# Editing a minibinder against an actinomycete methyltransferase domain protein

The target is a methyltransferase type 12 domain-containing protein from Actinomycetes.

Target sequence: MIELARQWVGEQAQFRVVDLDQPDFDIHPGSIDVVVASLVLHYVKDWTPLLHCLSESLAPGGSFVFSLHHPITGWLLSNRDDYHRVELVSETWNWDAAAVTARIYRRPLSTIFGPLREAGFSIDVVDEPRIQPSADISADDLHTINTQPLFLFIRAIRDA

Starting minibinder: MSKEEEEKKAAAITQYLSERMEALLSEVVEDETAEEIMKFAKEIEKGEAKKFIKLILEKFRKK

This is the structural model for those sequences.
Amino acid sequence: MIELARQWVGEQAQFRVVDLDQPDFDIHPGSIDVVVASLVLHYVKDWTPLLHCLSESLAPGGSFVFSLHHPITGWLLSNRDDYHRVELVSETWNWDAAAVTARIYRRPLSTIFGPLREAGFSIDVVDEPRIQPSADISADDLHTINTQPLFLFIRAIRDA
Amino acid sequence: MSKEEEEKKAAAITQYLSERMEALLSEVVEDETAEEIMKFAKEIEKGEAKKFIKLILEKFRKK
Repeated sequence: MIELARQWVGEQAQFRVVDLDQPDFDIHPGSIDVVVASLVLHYVKDWTPLLHCLSESLAPGGSFVFSLHHPITGWLLSNRDDYHRVELVSETWNWDAAAVTARIYRRPLSTIFGPLREAGFSIDVVDEPRIQPSADISADDLHTINTQPLFLFIRAIRDA
Repeated sequence: MSKEEEEKKAAAITQYLSERMEALLSEVVEDETAEEIMKFAKEIEKGEAKKFIKLILEKFRKK
């Protein structure tokens, strides 16, 4: 992974393997301009220590841009026992005739936005994009996708 | 629906999501930097988005 990433970005990038559940990035405070997390934070149970580490690593005014499975769809696909839990859900997915179990956490909105604010982030953009028409997507499937809360995108800014 | 058709659909949706993430990045970093970052993010998005989109279609497809 690390060597492959260097080939794509060149030698300007640093690459490390980090456990997001026990974050210790060894990054100088204020040294990073942007953090990107695409479809990854729903694997992390406790966001508070992770967001604290990210906030410390970012320069004031730096950006944290991330995307998630939409939390409303997470709730709709759950057993809907108690919305206010942070709970591990498992899905069995067939991928090329192989079953895969994902360990994904669903959580109420307050456990997304609360820890962000507590860590010193302000929300700059919240987006719920709808998919554009394509020859590769039938009208019925596009309708299904675009009438459900599919993905959530957030751009957060580290407070000055 | 054939496997090839499912792959093309997932790719189209993933490409759109990647373009949206890149647009958000381009407002806060140089365009070239956003492009470099998206090289890594695209690989992650491809696998993750495909799984979720399949689940959404299976659960919410109109009868």

Every structure and binding effect here is predicted by computer, and none is measured.

## F40E, E45Y and K51I

When introduced into this binder, F40E, E45Y and K51I are predicted to impair binding. The binder's Phe40 originally lies against the target's Phe15, Glu45 hydrogen-bonds to target Ser38, and Lys51 rests on target Trp93 and Trp95. The variant adopts a different pose without these contacts, so the damage cannot be traced to one edit. The starting sequence remains the working design.

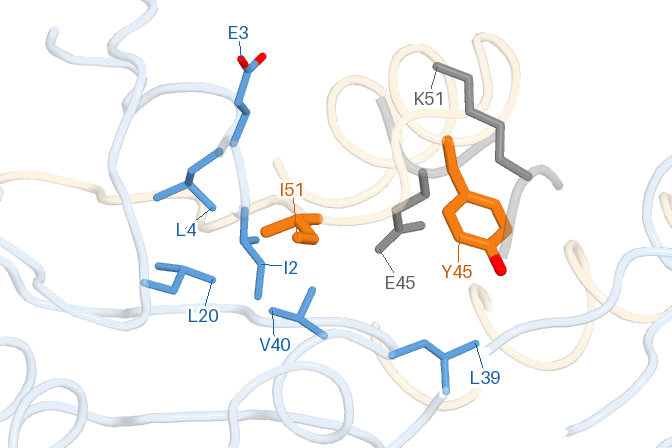
K51I and E45Y near target Leu20, Leu39 and Val40, with the old binder laid onto the new pose (old side chains gray, new ones orange, target residues blue). Only one of the repeated predictions is pictured each time, with dashes for its possible hydrogen bonds; the text goes by what most predictions agree on, which may be fewer bonds.

## K9P, E48D and I56K

The sequence containing K9P, E48D and I56K is predicted to bind more loosely and is dropped. Proline, a poor fit within a helix, removes the binder's salt bridge to target Asp141. The shorter Asp48 loses the hydrogen bond to target Tyr43. Lys56 finds a hydrogen bond to target His69, but brings a charge beside the target's nonpolar Leu150 and Phe151. Any of these could contribute.

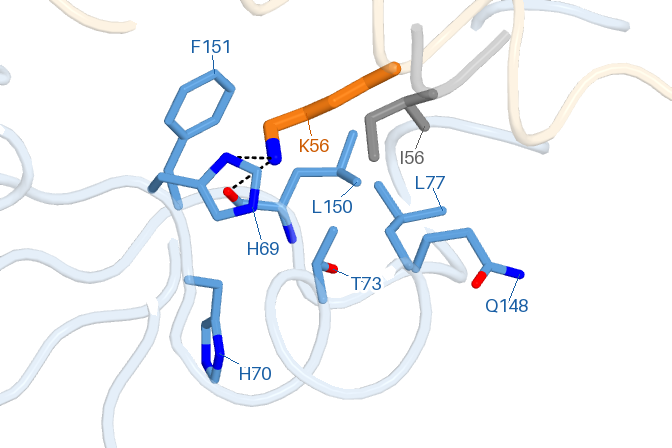
I56K among target His69, Thr73, Leu150 and Phe151.

## R20T and K54H

Against the target, R20T and K54H make for a better predicted binder, and both enter the working design. Binder Thr20 gives up arginine's salt bridge to target Asp127 while staying against Pro129 and Phe153, a nonpolar patch that may suit a compact side chain. At binder position 54, lysine's hydrogen bond to the target's Asn94 backbone gives way to a histidine that hydrogen-bonds to Trp93 and nestles against both Trp93 and Trp95.

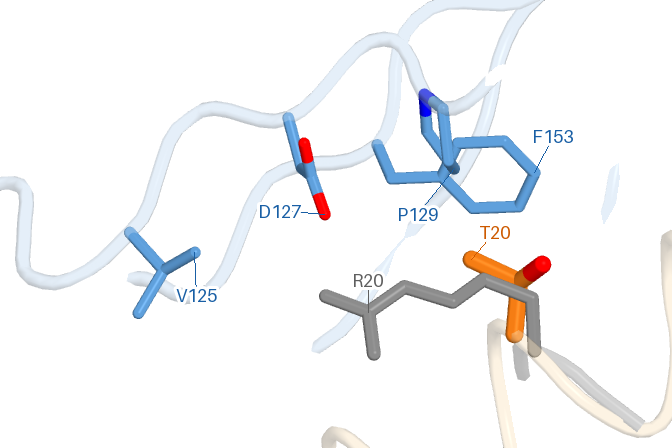
R20T beside target Asp127, Pro129 and Phe153.

## Y16M, G47E and K50Q

With Y16M, G47E and K50Q, the binder is expected to bind more readily, and all three are kept. Binder Met16 lacks tyrosine's hydrogen bond to the target's Pro129 backbone but still covers Pro129, Ile131 and Phe151, where a flexible hydrophobic chain may fit more easily. Binder position 47 has no lasting target contact either way, though replacing glycine could steady the second helix. Gln50 lets go of target Trp95.

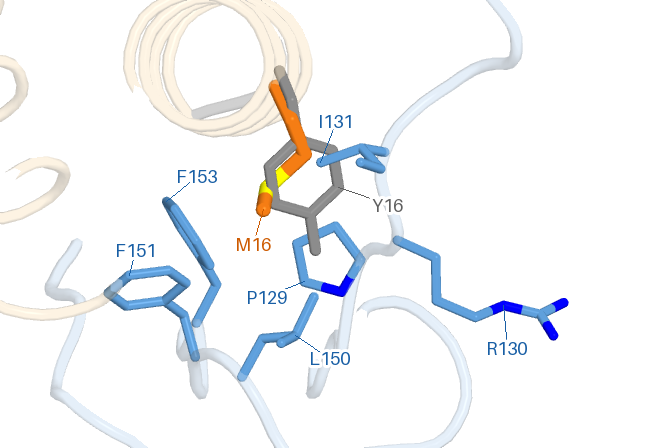
Y16M against target Pro129, Ile131 and Phe151.

## E6Q, F40M and I44V

Within the binder, E6Q, F40M and I44V leave predicted affinity about the same, and none is kept. Binder position 6 stays clear of the target. Met40 preserves the contact with target Phe15 and adds Leu4, while Val44, like the isoleucine before it, only grazes target Ser38. These swaps change little of the interface chemistry.

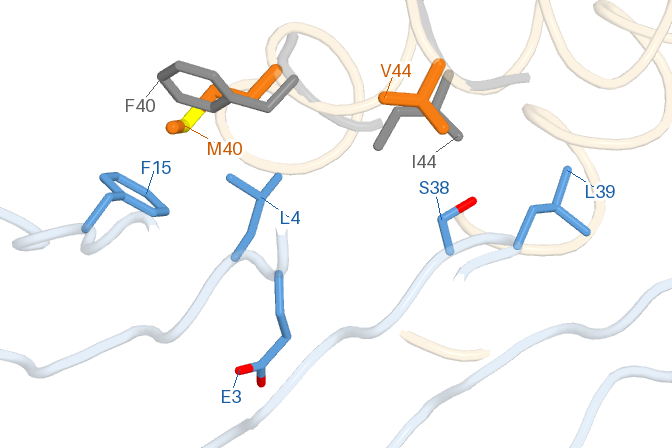
F40M and I44V near target Leu4, Phe15, Ser38 and Leu39.

## L24Y, E36D and F60L

For L24Y, E36D and F60L, the computed verdict on binding is roughly neutral, so the working design stands. Binder Tyr24 gains a hydrogen bond to target Asp127 but leaves Val65 and Phe153, perhaps an even trade. Asp36 no longer reaches target Trp8, and Leu60 stays against target Leu76 while exchanging Gln148 for Leu77.

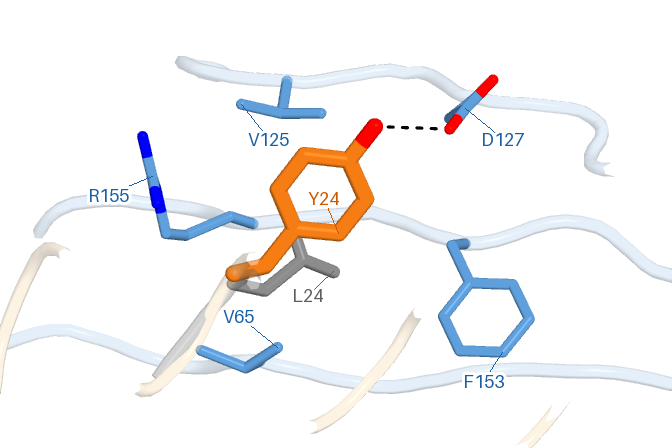
L24Y among target Val65, Val125, Asp127, Phe153 and Arg155.

## K8N, M21Y and L24Y

Introducing K8N, M21Y and L24Y greatly impairs predicted binding, and the variant is discarded. Binder Asn8 still touches target Asp136, and Tyr24 behaves as it did in the previous, neutral variant. Suspicion therefore falls on Tyr21, which keeps methionine's contacts with target Val36, Ser38, Val65 and Phe153 and adds hydrogen bonds to Ser38 and Ser67. The contacts alone do not explain the loss, though two neighboring tyrosines might crowd this surface.

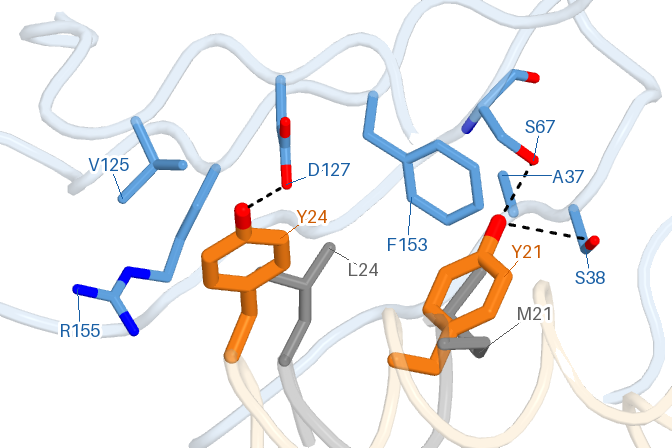
M21Y and L24Y near target Ser38, Ser67, Asp127 and Phe153.

## A12G and E48N

The sequence containing A12G and E48N binds far more loosely in the model and is set aside. Binder Glu48 hydrogen-bonds to target Tyr43 and His69, whereas the shorter, uncharged asparagine keeps His69 and loses Tyr43. Gly12 gives up alanine's light touch on target Ile131 and Ile137, and may also loosen the binder's first helix.

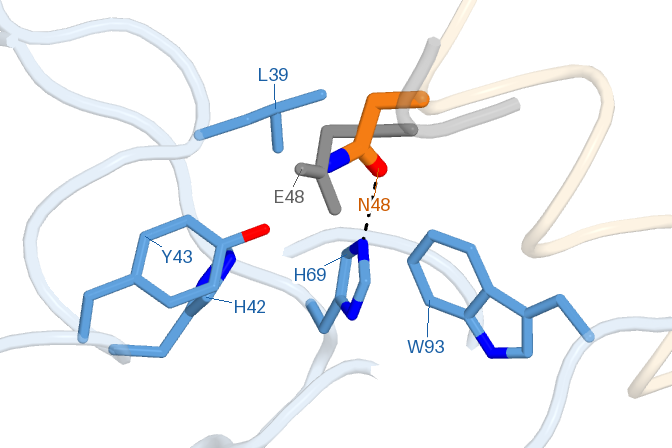
E48N beside target Leu39, His42, Tyr43 and His69.

## K3I and L25I

Against the target, K3I and L25I make for an essentially unchanged predicted binder, and neither is adopted. Binder Ile25 meets target Val65 as leucine does, preserving a hydrophobic pairing. Ile3 forfeits lysine's salt bridge to target Asp96, which suggests that this link near the binder's end is dispensable.

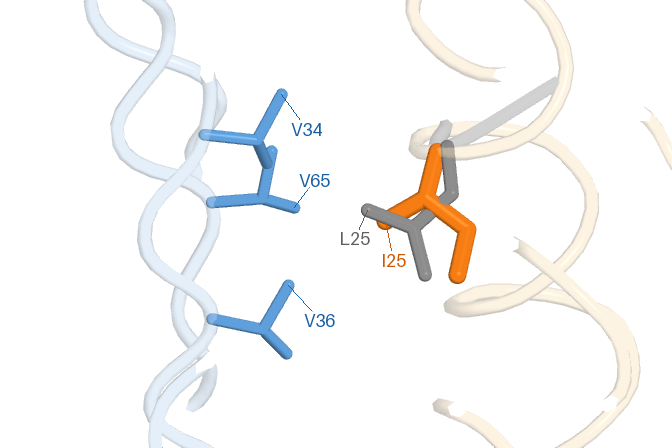
L25I near target Val34, Val36 and Val65.

## T20R and K59H

With T20R and K59H, the binder is expected to bind less readily, so the working design keeps Thr20 and Lys59. Arg20 restores the salt bridge to target Asp127, but binder Met16 loses target Pro129 and Phe151, as though the long side chain disturbs its neighbor. His59 stays beside target Leu77 while losing lysine's salt bridge to Glu91. The result fits a preference for a small residue at position 20 without isolating it.

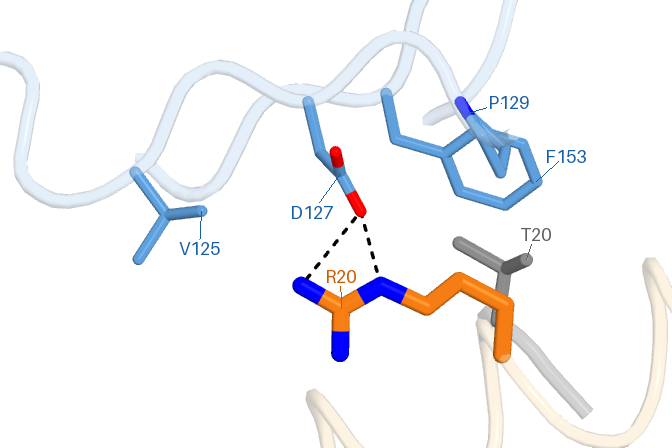
T20R beside target Asp127, Pro129 and Phe153.

## H54Y, F60Q and K63R

Within the binder, H54Y, F60Q and K63R hardly alter predicted affinity, and they are not carried forward. The pose, however, changes. Binder position 54 moves from target Trp93 to Val17 and Val36, Gln60 only brushes target Gln12, and position 63 remains free. This says little about how the edits would fare at the original site.

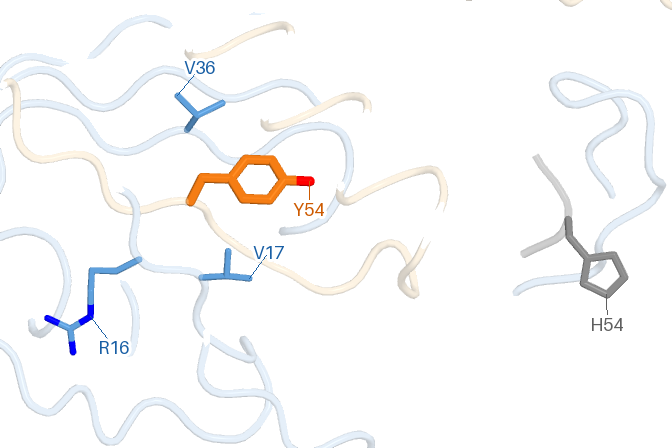
H54Y near target Arg16, Val17 and Val36, with the old binder laid onto the new pose.

## K8E, T20S and F60K

The computed effect of K8E, T20S and F60K on binding is close to neutral, leaving the working design as it is. Binder Ser20 retains target Pro129 and Phe153, again suggesting that a small side chain suffices. Glu8 pulls back from the like-charged target Asp136, and Lys60 leaves target Leu76 and Gln148 to skim Thr144. Neither of those positions appears to contribute much.

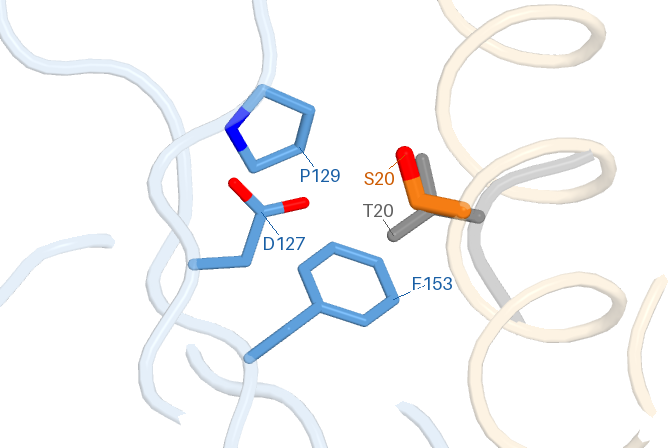
T20S near target Asp127, Pro129 and Phe153.

## M16Y, E27D and F52R

When introduced together, M16Y, E27D and F52R are predicted to impair binding, and they are dropped. Binder Tyr16 shifts away from target Pro129 and Phe151 toward Gln132, hydrogen-bonding to the Arg130 backbone. Asp27 preserves the salt bridge to target Arg155. Arg52 keeps target His69 and Phe151 but loses Leu150, and a charge is probably unwelcome on this largely nonpolar patch.

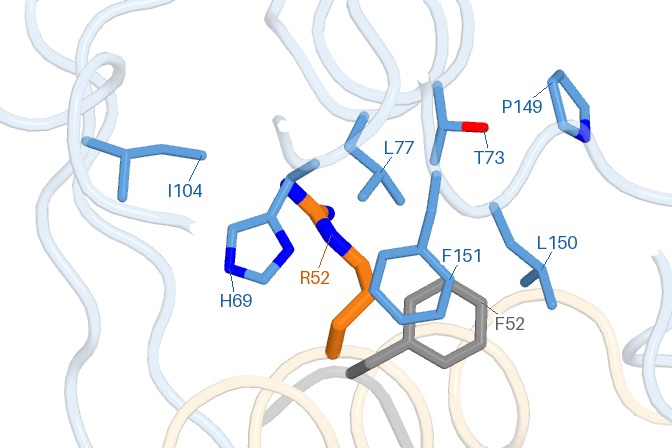
F52R among target His69, Thr73, Leu150 and Phe151.

## E6D and L25Q

The sequence containing E6D and L25Q is predicted to bind far more loosely and is rejected. The model cannot place it reliably, so there are no new contacts to read. Binder Glu6 has no lasting target contact in the working design, while Leu25 sits against target Val65. Since isoleucine was tolerated there, polar glutamine is the likelier culprit, though aspartate could also weaken the first helix.

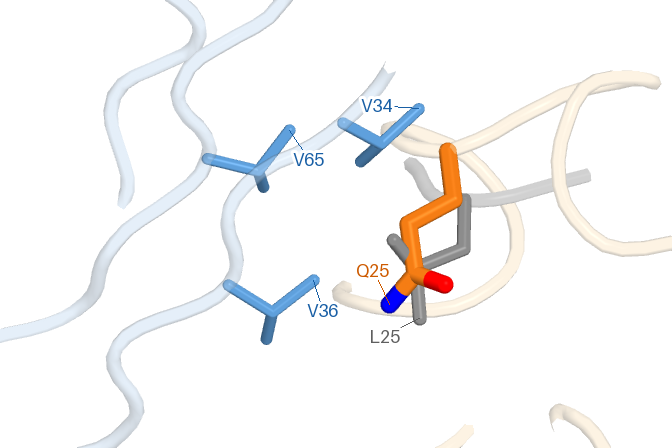
L25Q near target Val34, Val36 and Val65.

## I44N, F52M and F60H

Against the target, I44N, F52M and F60H make for a better predicted binder, and all join the working design. Binder Ile44 only grazes target Ser38 and Leu39, but asparagine's amide hydrogen-bonds to the backbone of both. Flexible Met52 keeps target His69, Leu150 and Phe151 and adds Thr73. His60 trades target Leu76 and Gln148 for Thr144. Each may help, but their shares cannot be separated.

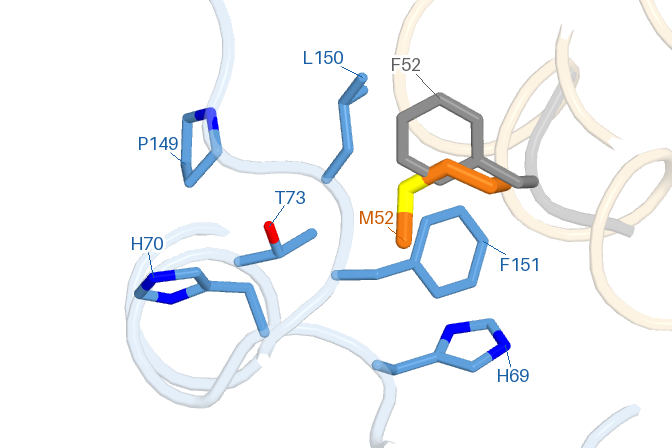
F52M among target His69, Thr73, Leu150 and Phe151.

## I37V, E48N and L55R

With I37V, E48N and L55R, the binder is expected to bind less readily, and the edits are not kept. The smaller Val37 loses target Trp8. Binder Asn48 holds target His69 but loses the hydrogen bonds to His42 and Tyr43. Arg55 gains a salt bridge to target Glu91 and a hydrogen bond to His69 while leaving Trp93. Every variant that shortens Glu48 fares worse, although always alongside other edits.

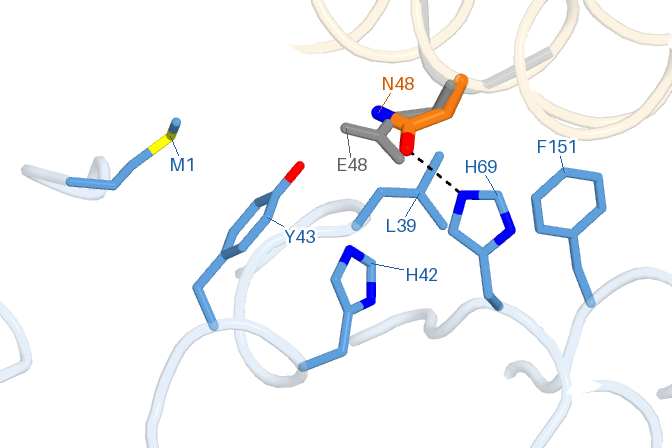
E48N beside target Leu39, His42, Tyr43 and His69.

## The final design

The best design carries Y16M, R20T, I44N, G47E, K50Q, F52M, K54H and F60H. It is predicted to bind far better than the starting sequence, with a confidently modelled interface.

Final sequence: MSKEEEEKKAAAITQMLSETMEALLSEVVEDETAEEIMKFAKENEKEEAQKMIHLILEKHRKK

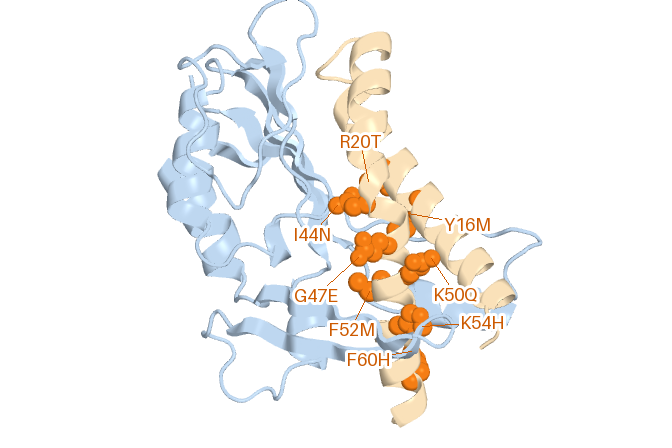
The final complex, with the target pale blue, the binder pale orange and side chains that differ from the start as orange spheres.

## What this target wants

Most edits were tested in groups, so these preferences are inferences. The predictions favor a hydrophobic face on the binder's first helix, with Met16, Leu17, Met21, Leu24 and Leu25 covering the target's Val65, Pro129, Ile131, Phe151 and Phe153. Binder position 20 seems best kept small, as threonine or serine.

On the second helix, they favor nonpolar Met52 and Ile56 against target Leu150, with His54 and Leu55 beside target Trp93. Polar groups suit particular sites: binder Asn44 at the target's Ser38 and Leu39 backbone, and Glu48, long enough to reach target His42, Tyr43 and His69. Binder positions 3 and 60 appear more forgiving.

The predictions argue against charges at binder positions 52 and 56, a polar residue at 25, tyrosine at 21, a shorter side chain at 48, and proline or glycine within the first helix. An added salt bridge or hydrogen bond does not by itself promise better predicted binding, especially when it costs hydrophobic contact.